# Side-chain substitutions in a nanobody against a Paenibacillus NlpC/P60 protein

The starting design is a 118-residue nanobody (VHH) that lays all three CDRs and part of its framework against an NlpC/P60 domain-containing protein from Paenibacillus. All structures and outcomes here are computed rather than measured.

Target: MRIKTCRSVAPSRVKQMLIYANRFVGMQYRKHPPRLEIDCSQFTRMVFAKIGVKLPRTSGEQAELGTMVSLEELRPGDLIFYHIPDRNPIEGSVGHVAIYAGKGRMVHCLPTSNVFLTNLNKPYWKAKYLFAKRLLD

Starting binder: QVQLVESGGGMVQPGGSLRLSCAASGFTFDNYYMSWVRRAPGKGPEWVSTIDPDDGFTNYADSVKGRFTISRDNAKNTLYLQMNSLKPEDTALYYCAAFDEFTFLQHWGQGTQVTVSS

Co-folded model of the target and the binder:
Amino acid sequence: MRIKTCRSVAPSRVKQMLIYANRFVGMQYRKHPPRLEIDCSQFTRMVFAKIGVKLPRTSGEQAELGTMVSLEELRPGDLIFYHIPDRNPIEGSVGHVAIYAGKGRMVHCLPTSNVFLTNLNKPYWKAKYLFAKRLLD
Amino acid sequence: QVQLVESGGGMVQPGGSLRLSCAASGFTFDNYYMSWVRRAPGKGPEWVSTIDPDDGFTNYADSVKGRFTISRDNAKNTLYLQMNSLKPEDTALYYCAAFDEFTFLQHWGQGTQVTVSS
């Protein structure tokens, strides 16, 4: 796996990025069609764009960025990557991306633009975990 | 048949309190994220609060944080919203919504009206 350098970003900007991410919680309940129907990697793109960081379109491309970190070393703003067989049938491939929001929770977009704060220790997510990447240091 | 039936709405003066209930049937309530969503006159839906089915983690819109409390009773298949320190801008039709994070199924109630005015 190719490692690329992290972008230096002040901690207060990472906090503001995550505050922005939390505004998407509940967007799936809008009755008006939002012009921003999004998937998991578009969600991370929109959130990182708030602080001037441009991510590529797909979770697989995003997974090539940054420095690998363990689950024990996660910091808010780190990206967490998962294998979802229904989304990408190639075993071990990246099929989902989430943003670590601290306190054992990730903020991420599920199908139909459903954004939640999810406990990353839920058995379903633990079983599908691949790796995490730090892009903001 | 899936049903979500809200109750507990009504008229109340500013500063007052109300408790909303949502009775659920026809699905496995324990597996669903449960949310309150409101729609004020002339406005689109506004998310209010969500409670996680597994660990009970709660999250709130900034506009209600500190005044509203979401809770659930899985034994009774019932979702609650305790609303304190009510303001005129809390006037809305309040909907109960359910979401299964694994199947992506969603269910909605018909809503209960909350009116805050002098």

Numbering runs sequentially along each chain, not by an antibody scheme. Binder S35, V37, W47, A97 and W108 surround target Y29, while binder Y33 and F99 cover target F116. The binder's acidic D52, D54, D55 and E101 face a basic patch formed by target R105 and K122. Each variant is compared with the parent sequence, meaning the best design so far.

## 1. D52N

D52N is worth a look, because it greatly improves predicted binding. This CDR2 residue trades salt bridges with target R105 and K122 for a hydrogen bond to the backbone of target L117. A neutral amide may suit this spot because it can donate hydrogen bonds and eases crowding among acids.

Elsewhere, target N119 switches its hydrogen bond from binder D55 to D54, binder Y33 loses its bond to target K122, and binder R39 nears the like-charged target K31. D52N is carried forward.

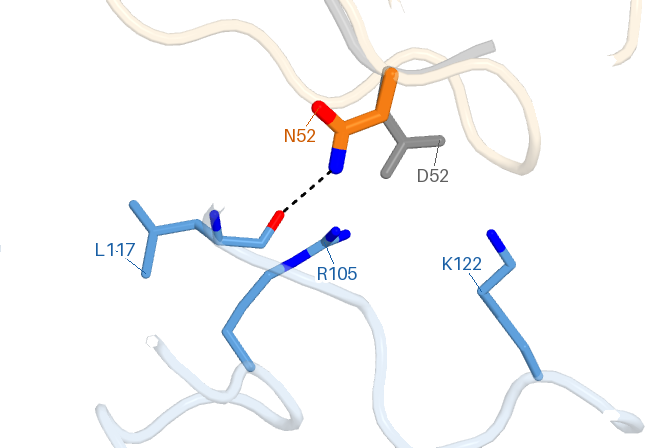
D52N beside target R105, L117 and K122, with the old side chain gray, the new one orange and target residues blue. Only one of the repeated predictions is pictured each time, with dashes for its possible hydrogen bonds; the description keeps to bonds found in a majority of the models.

## 2. Q106I

Q106I in the binder is expected to lower affinity sharply. This CDR3 glutamine only grazes target Y29 and N114, yet isoleucine leaves no reliable binding mode. Such light contacts don't explain the loss, and Q106 stays.

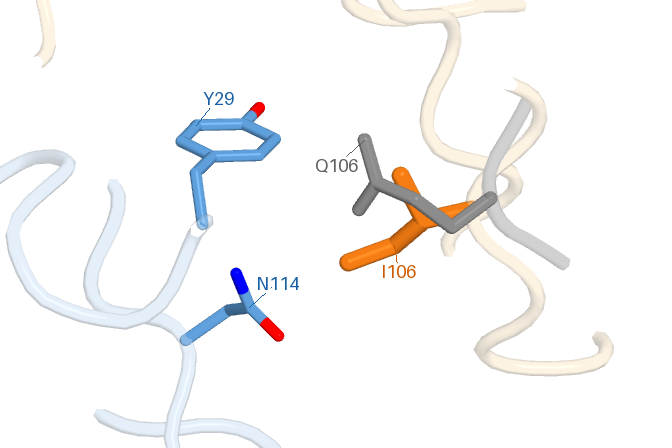
Q106I near target Y29 and N114.

## 3. F102G and F104Y

With F102G and F104Y, the binder is predicted to hold the target more tightly. Glycine gives up most of the packing against target Y124. Tyrosine keeps the contact with target P111, adds L110 and hydrogen-bonds to R87. The new hydroxyl plausibly helps, but neither substitution is tested alone. Both join the parent sequence.

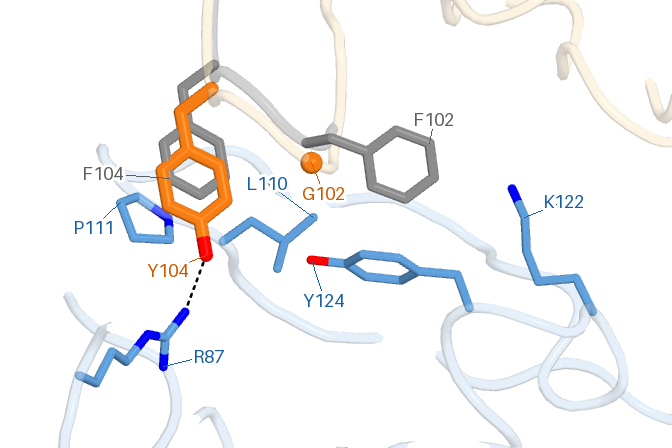
F102G and F104Y with target R87, L110, P111 and Y124.

## 4. Y33F and D54A

For Y33F with D54A, computed affinity falls far below the parent sequence's. No dependable pose emerges. In the parent, binder Y33 rests on target F116 and hydrogen-bonds to T118, while binder D54 bonds to target N119 and pairs with K122. Both lose their polar groups, so either could be responsible.

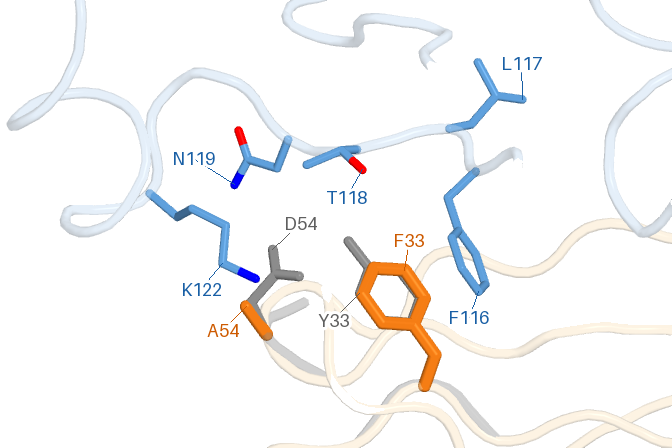
Y33F and D54A laid onto the parent's pose, with target F116, T118, N119 and K122.

## 5. T50D and G102L

The T50D and G102L variant shows much poorer predicted binding, and cannot be placed with confidence. Binder T50 normally lies against target F116, and binder G102 just brushes target Y124. Burying a carboxylate against an aromatic ring is probably costly, though the leucine may also contribute.

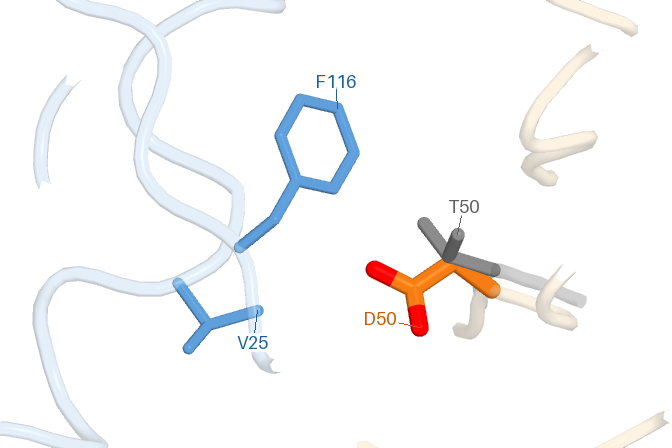
T50D near target V25 and F116.

## 6. N52D

Let's talk about N52D. It badly hurts predicted binding, leaving the pose uncertain. The reversion removes the amide that bonds to the backbone of target L117, supporting a preference for asparagine despite the nearby positive charges.

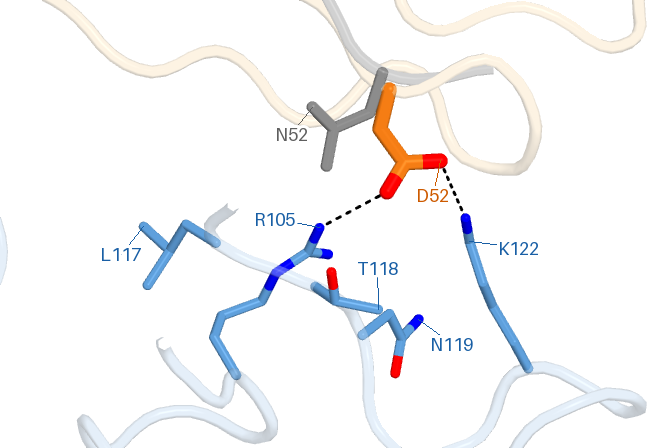
N52D with target R105, L117 and K122.

## 7. D54K

D54K deserves a look, because it severely impairs modelled binding. No convincing complex forms. Aspartate hydrogen-bonds to target N119 and makes a salt bridge with K122, so lysine probably replaces attraction with repulsion.

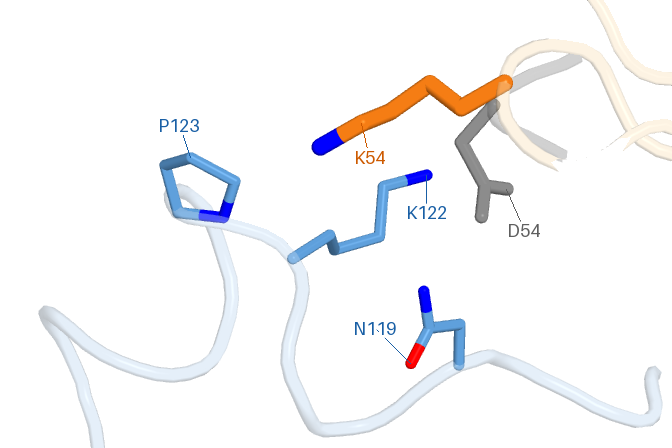
D54K overlaid on the parent's pose, near target N119 and K122.

## 8. S35V

S35V in the binder is expected to reduce affinity considerably. Both side chains touch target Y29 from CDR1, but binder T50 loses target F116, while binder W108 picks up target K31. The branched valine may need more room than serine, shifting its neighbours.

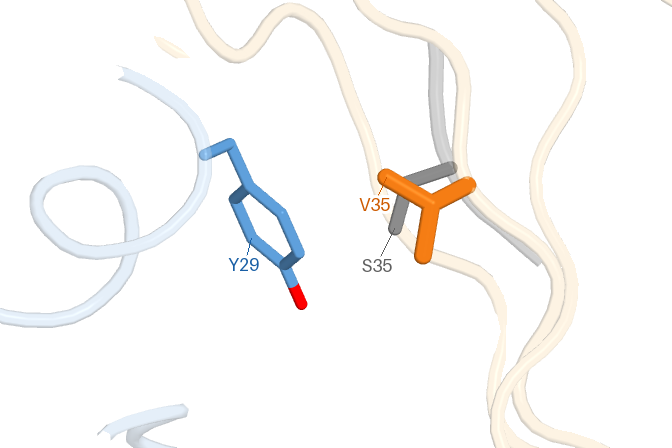
S35V against target Y29.

## 9. D55W and N59L

As for D55W with N59L, predicted binding is far looser, with no trustworthy pose. Tryptophan cannot keep the aspartate's salt bridge to target R105, and leucine replaces an asparagine that only skims target V25 and L117. The lost charge is a reasonable suspect, but the effects aren't separated.

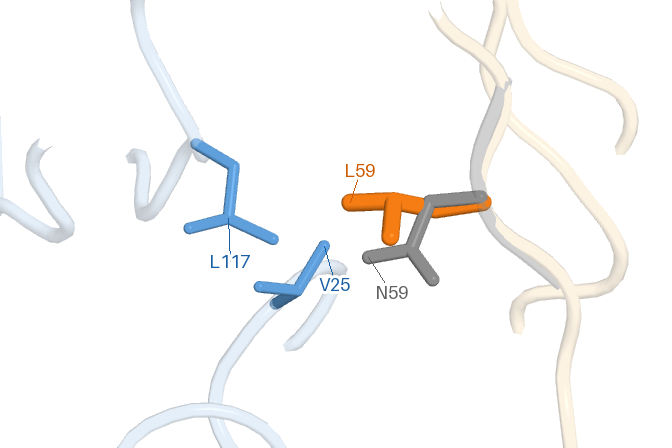
N59L laid onto the parent's pose, beside target V25 and L117.

## 10. N59W

With N59W, computed affinity drops steeply relative to the parent sequence. Asparagine hardly reaches target V25 and L117, but the larger replacement leaves the binding mode unresolved. An indole may be too big for the gap.

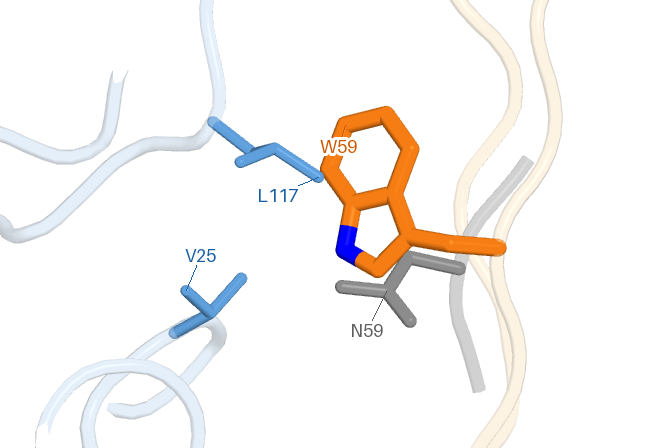
N59W near target V25 and L117.

## 11. D55E

The D55E variant shows much weaker predicted binding, and no reliable placement. Glutamate keeps the charge and adds just one methylene, which suggests that the aspartate's salt bridge to target R105 depends on reach and geometry.

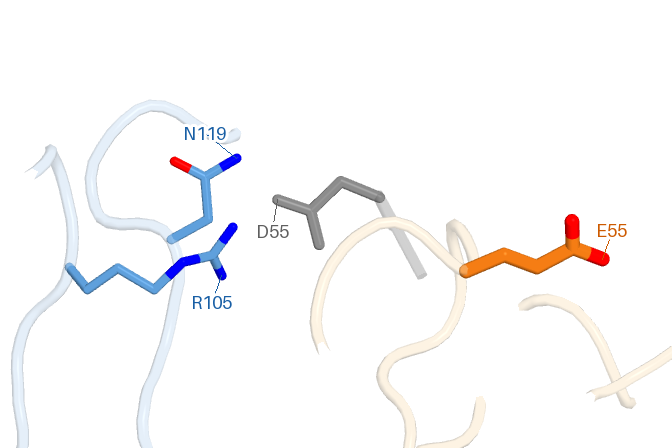
D55E overlaid on the parent's pose, with target R105 and N119.

## 12. Y33I

Let's turn to Y33I. It hurts modelled binding substantially, and the pose becomes doubtful. The likely reason is that isoleucine offers neither a flat ring for target F116 nor a hydroxyl for T118.

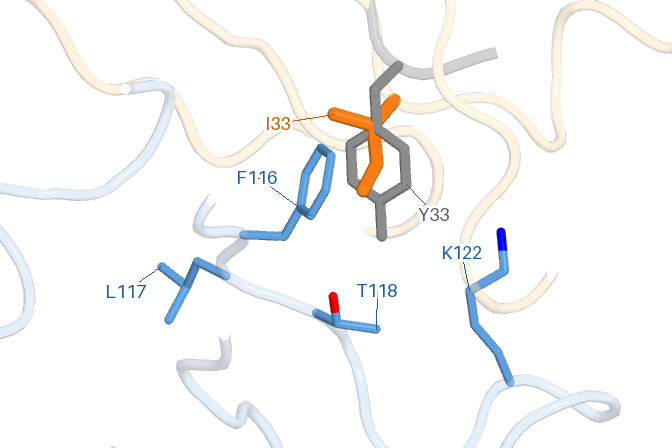
Y33I beside target F116 and T118.

## 13. N59V

N59V is worth a look, because it improves predicted binding. Asparagine's glancing contacts with target V25 and L117 give way to direct packing against V25. A compact nonpolar side chain seems to fit this hydrophobic spot where tryptophan does not. Leucine's value remains unclear, since it comes paired with D55W. N59V is carried forward.

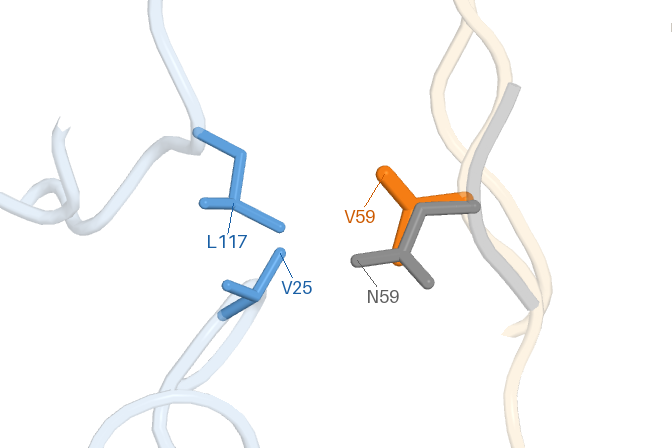
N59V near target V25 and L117.

## 14. T50M

T50M in the binder is expected to lower affinity markedly. Methionine keeps the contact with target F116 and also reaches V25, but binder S35 comes away from target Y29. The extra length may disrupt the fit around that tyrosine.

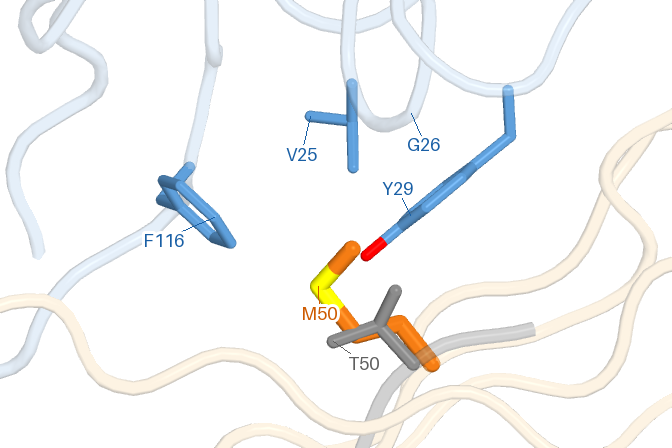
T50M among target V25, Y29 and F116.

## 15. F99N

Regarding F99N, the binder is predicted to hold on far more loosely, with no well-defined pose. This CDR3 phenylalanine spans target L110, N114 and F116, a largely nonpolar surface that a small amide probably cannot cover.

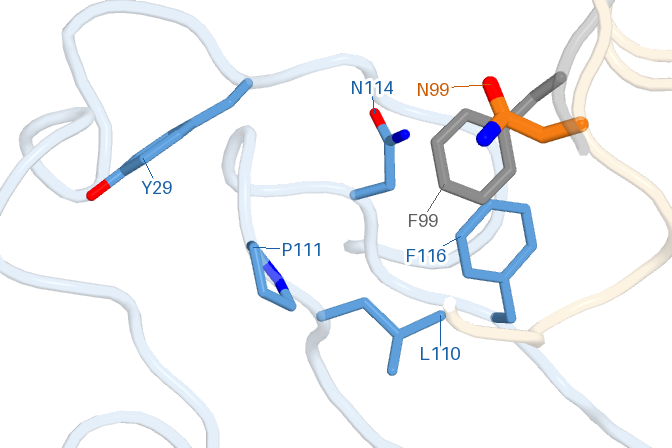
F99N with target L110, N114 and F116.

## 16. Y33G and T50A

For Y33G with T50A, modelled affinity is greatly decreased, and no credible arrangement appears. Both original side chains touch target F116, and the tyrosine also bonds to target T118. Trimming both probably uncovers that ring, though each substitution's share is unknown.

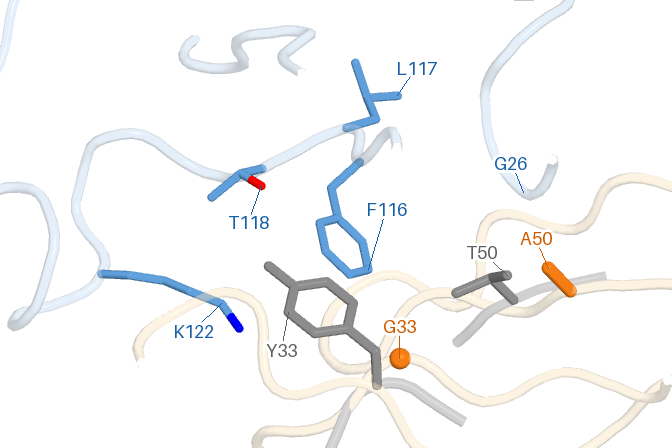
Y33G and T50A around target F116 and T118.

## 17. Y33F

The Y33F variant shows poorer predicted binding. The ring still sits on target F116, but the hydrogen bond to target T118 disappears, pointing to a useful role for the hydroxyl. The loss is milder than in variant 4, suggesting that D54A adds damage there, although the parent sequences differ at position 59.

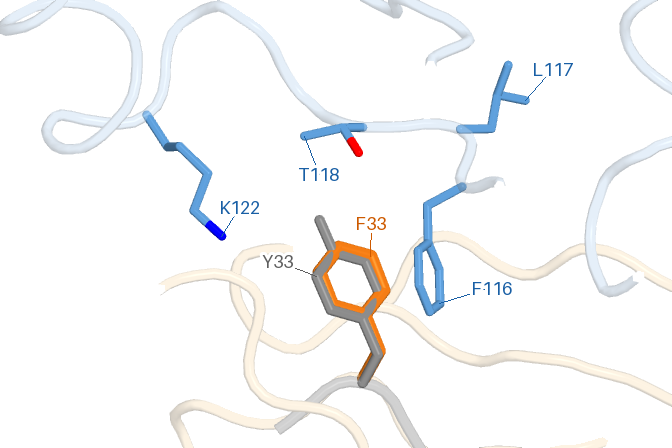
Y33F beside target F116 and T118.

## What the predictions favor

The best design carries D52N, N59V, F102G and F104Y. It has a confidently modelled interface and is predicted to bind far better than the start.

Final binder: QVQLVESGGGMVQPGGSLRLSCAASGFTFDNYYMSWVRRAPGKGPEWVSTINPDDGFTVYADSVKGRFTISRDNAKNTLYLQMNSLKPEDTALYYCAAFDEGTYLQHWGQGTQVTVSS

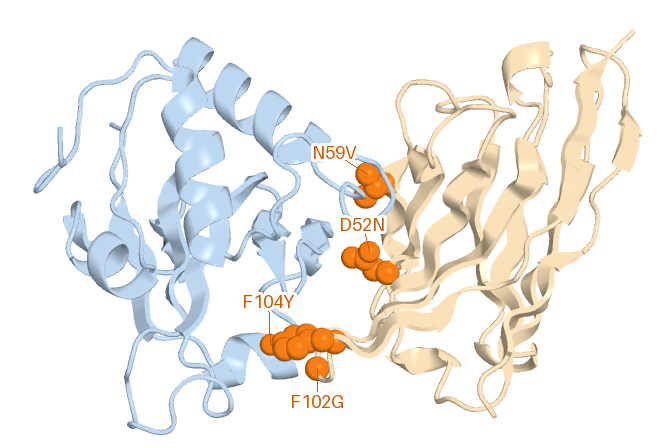
The final complex, with the target pale blue, the binder pale orange and side chains that differ from the start as orange spheres.

At the target's basic patch, the predictions favor precisely placed polar groups: neutral N52 for the target L117 backbone, D54 for target N119 and K122, and the short acid D55 for target R105.

Around target F116, they favor binder F99's ring, Y33 with its hydroxyl, and a modestly sized T50. Compact, nonpolar V59 suits target V25. Target Y29 is best served by the binder's small S35, its framework tryptophans and Q106, which hydrogen-bonds to it in the final model. Binder Y104, favored together with G102, extends the interface to target R87 and L110.

The changes to avoid in the binder are an acid at 52, a reversed charge at 54, a longer acid at 55, extra bulk at 35 or 50, a large ring at 59, isoleucine at 106, and loss of the aromatic rings at 33 and 99.